The target is a hemerythrin-like domain-containing protein from a Rhodospirillaceae bacterium.

Target sequence: MNLIDALLGEHGAFNALFETVEEMGSIGGDLAKIESATAVLTAEVDSHAVLEEELLFPLLQPHLGTSPLIDEMLAEHNEIRMGLEWMEDARDINEAVKAAKDTVAVARRHFEKEENLVYAVAQQMLDDETLDQLGKDWAAARHVKIA

Starting minibinder: SRFRAIYEFLLEVMRRLYDPFRPYSDDDDEDFLDLLLALIYHAALSVSEGPERRRWKRIVKRLPEGEEEDFDEFIEEFEEAVEEAEEEQ

Predicted structure:
Amino acid sequence: MNLIDALLGEHGAFNALFETVEEMGSIGGDLAKIESATAVLTAEVDSHAVLEEELLFPLLQPHLGTSPLIDEMLAEHNEIRMGLEWMEDARDINEAVKAAKDTVAVARRHFEKEENLVYAVAQQMLDDETLDQLGKDWAAARHVKIA
Amino acid sequence: SRFRAIYEFLLEVMRRLYDPFRPYSDDDDEDFLDLLLALIYHAALSVSEGPERRRWKRIVKRLPEGEEEDFDEFIEEFEEAVEEAEEEQ
Repeated sequence: MNLIDALLGEHGAFNALFETVEEMGSIGGDLAKIESATAVLTAEVDSHAVLEEELLFPLLQPHLGTSPLIDEMLAEHNEIRMGLEWMEDARDINEAVKAAKDTVAVARRHFEKEENLVYAVAQQMLDDETLDQLGKDWAAARHVKIA
Repeated sequence: SRFRAIYEFLLEVMRRLYDPFRPYSDDDDEDFLDLLLALIYHAALSVSEGPERRRWKRIVKRLPEGEEEDFDEFIEEFEEAVEEAEEEQ
């Protein structure tokens, strides 16, 4: 499994996380459940962004010339991080629900842009050996091998 | 409890991932499912501390990896692992 396959798989998991968080907000709330879901969402989404920033973007940038694409991705990652911080810092359930819905909307738009453009460019510009090695680096970072 | 809240959240997420009408290839399905479930369990370990984290470690260690297990069987094994971990304290 190469890095792009792994990142696409993570986006699939995040869609399920997003739907679950959105439904918790609609049903109304046990604050402890929302806080637990928020902690999971934050851990998964932030670590995904960090792996893109550490593994993919530095290798992709040299192939992009003057394109602002990577700068745009970094700005979107920061917007998502600000939303995740708002979710964690929410003072009551109504604020937590609003922060979650707003953050999920931003993350969805960002993931669609990655799927439709950034990952396709990466597969065109980086060779298979590089993407396979980055996939191994992703697996190590995720501790996906369980004894 | 926080443990129950995390468990119920993860169970709901995994059930949303199940789509009996999704077209799958054999190899891609197994890799995708293993990836998603590992990510979900890794998240539980990342947000848990002390006895709850040790409980999640035991749960994760009991689950199959990359085996030919259908989604329903995996969910049943997850539910059983959680029940046993709660009984053991």

All structures and binding effects described here are computed predictions, and none has been measured in the laboratory.

The first round makes Ala43→Gly in the binder's second helix, and the predicted effect is positive. Alanine both packed against target Glu44 and hydrogen-bonded to it through the backbone, whereas glycine keeps only the bond. Removing the methyl group may ease a tight approach, though the contacts alone do not explain the gain. This design becomes the baseline, the best so far, on which further mutations are made.

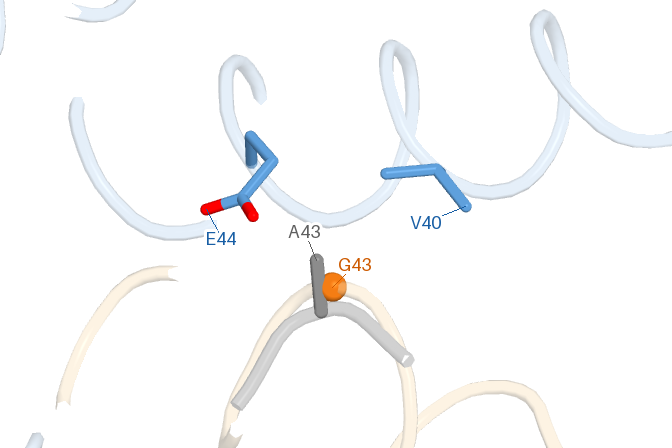
Ala43→Gly beside target Val40 and Glu44, with the old side chain gray, the new residue orange and target residues blue. Only one of the repeated predictions is pictured each time, with dashes for its possible hydrogen bonds; only those that persist from model to model count as bonds in the text.

The second round combines Arg16→Gln in the first helix with Ala38→Ser and His42→Asn in the second. The modelled interaction gets much weaker, and no reliable bound arrangement emerges. Arg16 had packed against target Glu19 and Thr20, hydrogen-bonded to Thr20 and formed a salt bridge with Glu23. Ala38 had rested on target Trp138 and Arg142, and His42 on Arg142. Losing a positive charge beside glutamates is a plausible cause, but the blame cannot be assigned, and the baseline stays.

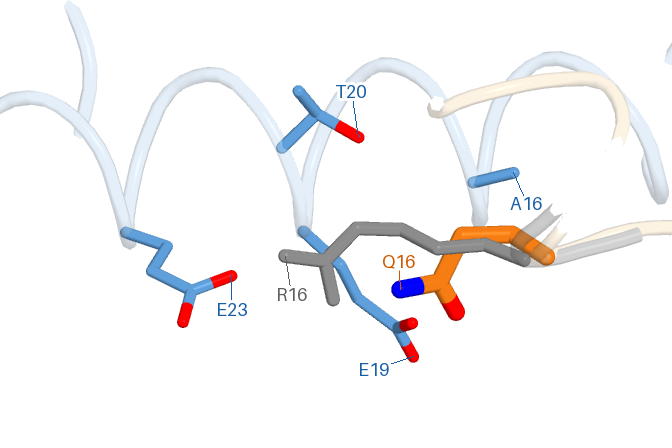
Arg16→Gln, laid onto the earlier design's pose, with target Ala16, Glu19, Thr20 and Glu23.

Arg2→Ile and Phe9→Ile, both in the first helix, have a strongly negative predicted effect, again leaving the binder's placement uncertain. Arg2 only grazed the target, but Phe9 covered a largely hydrophobic patch formed by target Leu17, Thr20, Val21, Met24, Ala37 and Val40. The smaller, branched isoleucine probably cannot fill the space of that ring, although it is not tested alone. Neither mutation is kept.

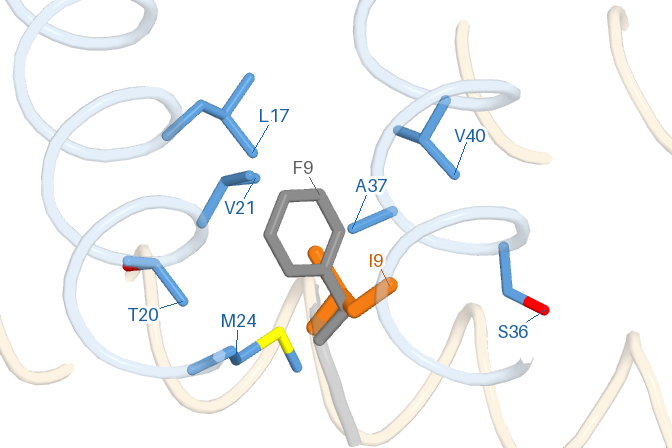
Phe9→Ile among target Leu17, Thr20, Val21, Met24, Ala37 and Val40.

With Leu10→Arg in the first helix and Tyr41→Ala in the second, the modelled interaction weakens sharply and no trustworthy complex is found. Leu10 had only brushed target Val40, and Tyr41 target Arg142, so lost contacts explain little. A charge near a hydrophobic surface, or poorer packing within the binder, could be responsible. The pair is dropped.

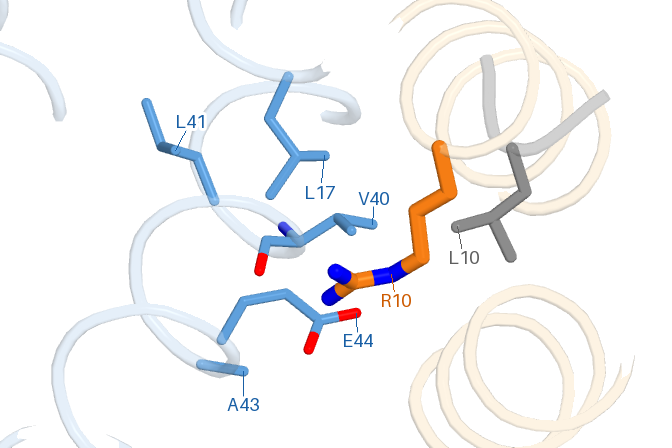
Leu10→Arg, laid onto the earlier design's pose, near target Leu17, Val40 and Leu41.

Asp34→Ala and Ser46→Ala come next, both in the second helix, and the modelled interaction gets stronger. Asp34 hardly reached target Met1, while Ala34 packs against Val144 in the target's C-terminal tail. Position 46 skims target Ala43 before and after. A nonpolar side chain suits a valine neighbour, and alanine favors helices, so either mutation could contribute. Both enter the baseline.

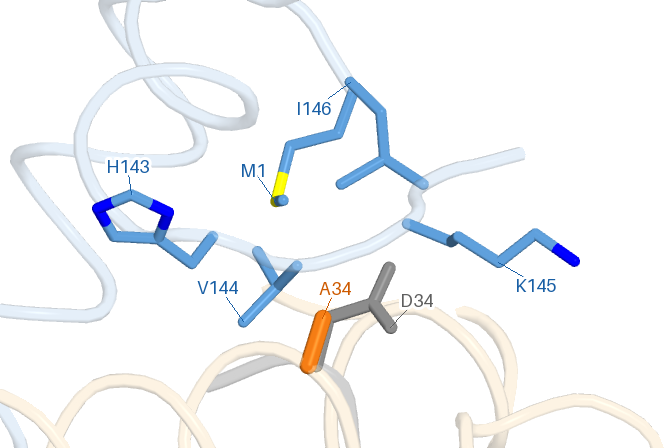
Asp34→Ala with target Met1 and the tail from His143 to Ile146.

Ile40→Val, also in the second helix, leaves the predicted interaction essentially unchanged. Neither side chain makes a lasting contact with the target, which fits the indifference to a slightly smaller hydrophobic group. The baseline retains isoleucine.

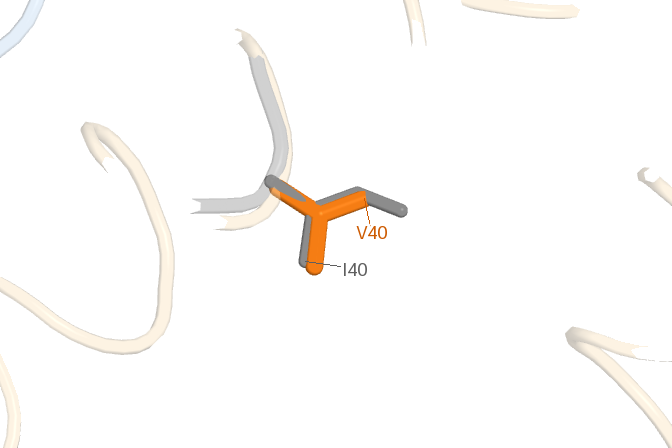
Ile40→Val, with no target residue close enough to be drawn.

The seventh round brings Arg16→Lys in the first helix, Asp26→Pro in the following loop and Pro64→Gln in the third helix. The predicted effect is strongly positive. Lysine preserves the hydrogen bond to target Thr20 and the salt bridge to Glu23. It gives up arginine's salt bridge to target Glu19, but binder Arg22 now pairs with that glutamate and packs on target Ala16.

The other two positions previously had no stable contact. Now Pro26 packs against target Met1, and Gln64 hydrogen-bonds to the backbone of target His143. Binder Tyr24 also settles against target Leu8. Proline may stiffen the loop, and replacing a proline may relax the helix, but the credit belongs to the set. All three mutations are carried forward.

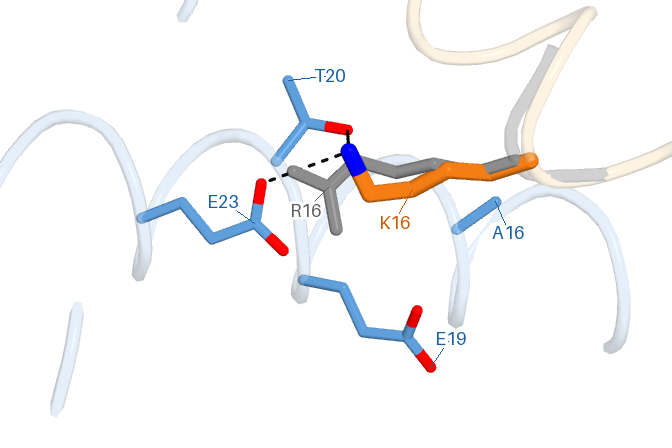
Arg16→Lys with target Ala16, Glu19, Thr20 and Glu23.

His42→Asn, now tried alone, has a neutral predicted effect. Histidine's hydrogen bond to the backbone of target Ala141 disappears, but asparagine still packs on target Arg142 and also reaches Ser47. The exchange appears roughly even, suggesting that this mutation was not the main problem in the second round. His42 stays.

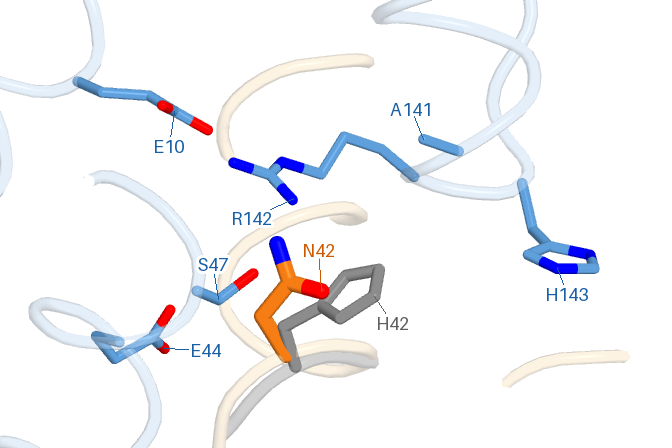
His42→Asn near target Ser47, Ala141 and Arg142.

Leu35→Arg, in the second helix, makes the modelled interaction far weaker. Leucine packed against target Gly9 and Glu10, whereas arginine keeps only Gly9 and forms no salt bridge with the nearby acids. Binder Pro26, Glu30 and Leu39 also lose their packing on target Met1, Ile146 and Ala13, respectively. Glycine leaves a shallow surface that a compact hydrophobic group can cover, and a long, charged one seems to fit it poorly. The baseline keeps Leu35.

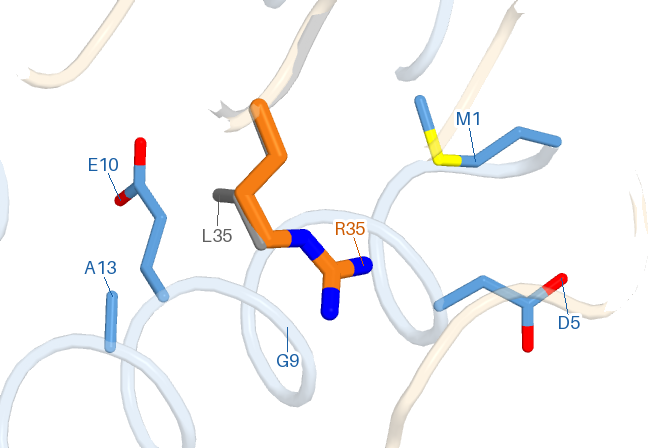
Leu35→Arg with target Met1, Asp5, Gly9, Glu10 and Ala13.

When Leu35→Arg is paired with Val60→Gln in the third helix, the predicted effect is again strongly negative. Arg35 hydrogen-bonds to the backbone of target Asp5 but still lacks the Glu10 packing. Val60 had no persistent target contact, and glutamine merely brushes target Arg142 and His143. Binder Lys16 loses its bond to target Thr20, while binder Arg22 and Tyr24 lose packing. The new hydrogen bond does not appear to compensate, and the variant is set aside.

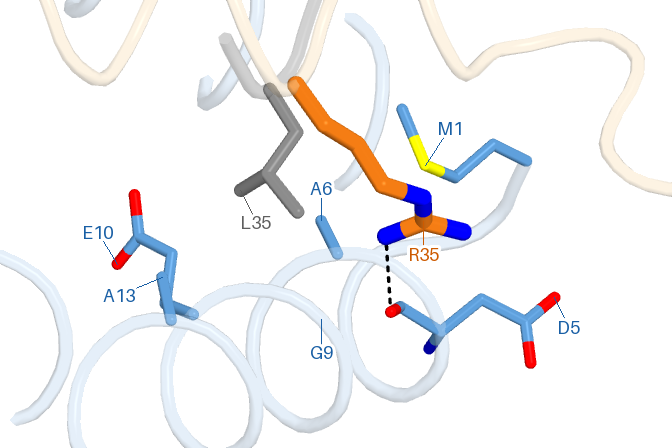
Leu35→Arg near target Asp5, Ala6, Gly9 and Glu10.

Val60→Gln together with Phe78→Ile, in the fourth helix, weakens the modelled interaction greatly. Gln60 just grazes target His143, and position 78 has no lasting target contact in either form. Even so, binder Pro26, Glu30 and Asp31 lose contacts with target Met1, Ile146 and Ala147, respectively. The original hydrophobic residues may support the binder's fold and so position its binding face. Both remain in the baseline.

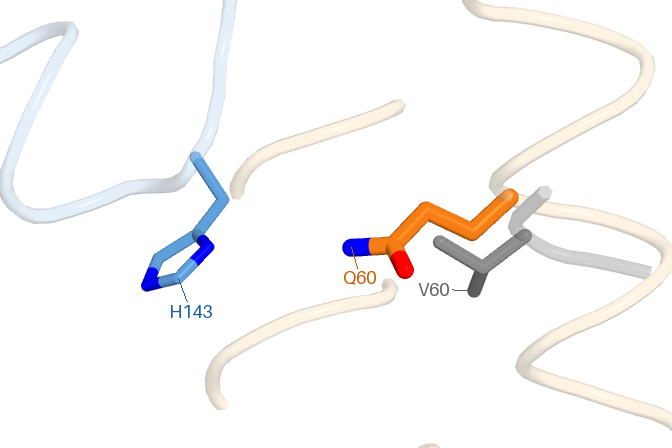
Val60→Gln beside target His143.

The twelfth round joins Leu35→Arg, His42→Asn and Val60→Gln, and the predicted effect is negative. Arg35 trades leucine's packing for a bond to the backbone of target Asp5, and Gln60 remains marginal. Asn42 packs on target Glu44, Ser47 and Arg142 and hydrogen-bonds to Ser47. Those contacts may be why the loss is milder than in the tenth round, though asparagine alone brought no gain. The baseline is unchanged.

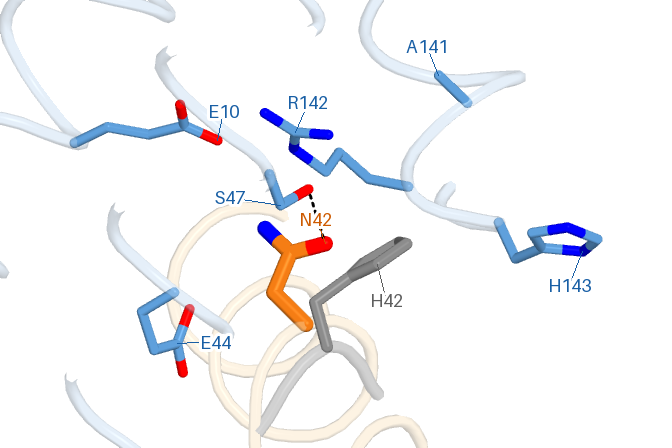
His42→Asn with target Glu44, Ser47, Ala141 and Arg142.

Combining Pro20→Leu, in the loop after the first helix, with Leu35→Arg gives a much weaker modelled interaction. Leu20 only skims target Gly12, where proline had no steady contact. Arg35 touches target Gly9 and bonds to the Asp5 backbone, while binder Lys16 loses its bond to target Thr20 and binder Arg22 its salt bridge to target Glu19. Since Arg35 alone causes a large predicted loss, the effect of Leu20 is unclear. Neither is adopted.

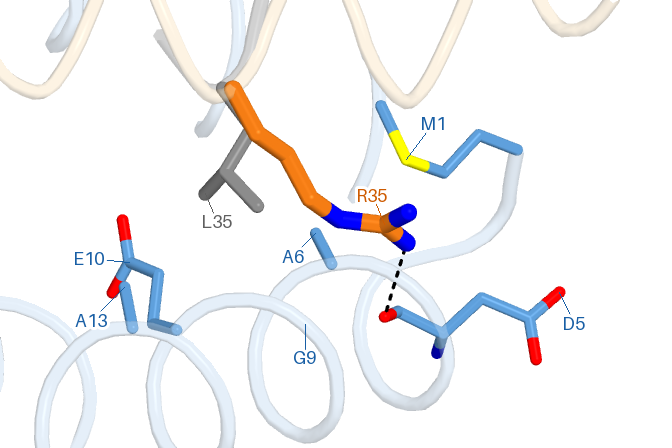
Leu35→Arg amid target Met1, Asp5, Gly9 and Glu10.

Ala5→Asn, in the first helix, makes no appreciable difference to the modelled interaction. Alanine lightly touched target Lys33 and Ser36, and asparagine packs on Lys33 without adding a hydrogen bond. This position seems peripheral, and Ala5 stays.

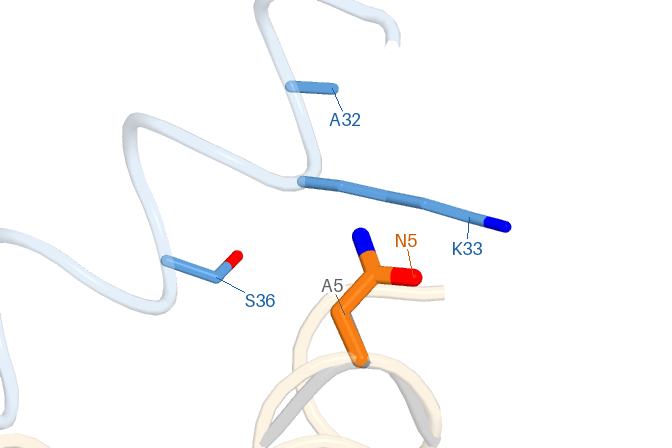
Ala5→Asn beside target Ala32, Lys33 and Ser36.

For Arg2→Asn in the first helix, with Asp31→Leu and Val47→Phe in the second, the predicted effect is strongly negative. Asn2 turns a glancing contact with target Ser36 into a hydrogen bond. Leu31 adds packing on target Asp5 and Trp138 but cannot make aspartate's bond to the Ala147 backbone, which binder Glu30 takes up. Phe47 meets target Ala43, leaving valine's place on Ala39 and Val40. Binder Lys16, Pro26 and Leu39 also lose contacts. The bulkier side chains may shift the binder, but no single cause is isolated, and all three mutations are discarded.

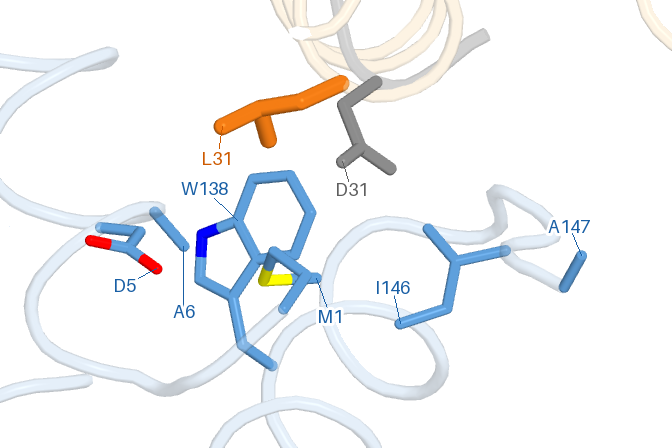
Asp31→Leu with target Met1, Asp5, Trp138 and Ala147.

Glu8→Val and Val13→Ser, both in the first helix, leave the modelled interaction about as strong as before. Glu8 only grazed target Lys33, and valine makes no stable contact. Val13 packed on target Ala16, Leu17 and Thr20, while serine keeps Leu17 and hydrogen-bonds to Thr20. That bond may offset the lost packing, as may the end of a like-charge approach between binder Glu12 and target Glu23. The baseline stands.

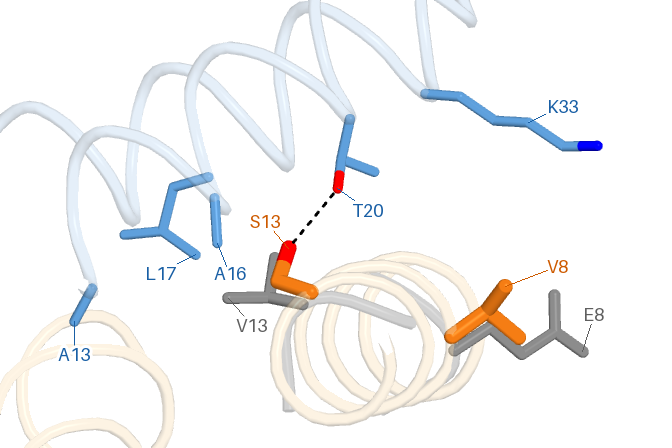
Val13→Ser and Glu8→Val with target Ala16, Leu17, Thr20 and Lys33.

The best design overall comes from the seventh round and carries Arg16→Lys, Asp26→Pro, Asp34→Ala, Ala43→Gly, Ser46→Ala and Pro64→Gln. Its modelled interaction is far stronger than the starting design's, and its interface is predicted with confidence.

Final sequence: SRFRAIYEFLLEVMRKLYDPFRPYSPDDDEDFLALLLALIYHGALAVSEGPERRRWKRIVKRLQEGEEEDFDEFIEEFEEAVEEAEEEQ

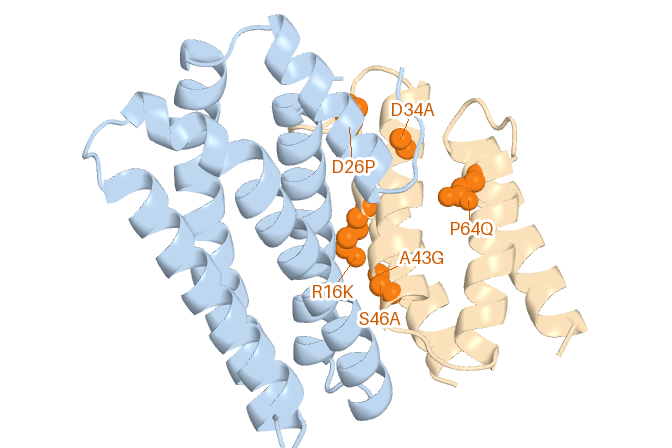
The final complex, with the target pale blue, the binder pale orange and side chains that differ from the start as orange spheres.

For this target, the predictions favor hydrophobic packing bordered by polar contacts. The clearest cases from single mutations are leucine at binder position 35, over target Gly9 and Glu10, and glycine at 43, against target Glu44. Evidence from combined mutations supports an aromatic ring at 9 on the patch around target Leu17 and Val40, a positive charge at 16 facing target Glu19 and Glu23, and a compact valine at 47. The target's ends are held by binder Pro26 and Asp31 at Met1, and by binder Asp31, Ala34 and Gln64 along the tail. Binder positions 5, 8, 13, 40 and 42 tolerate the substitutions tried, though these give no predicted gain.

The predictions argue most firmly against arginine at 35. They also suggest caution about adding bulk at 31 and 47 or replacing binder Leu10, Tyr41, Val60 and Phe78, which may matter beyond their direct contact with the target.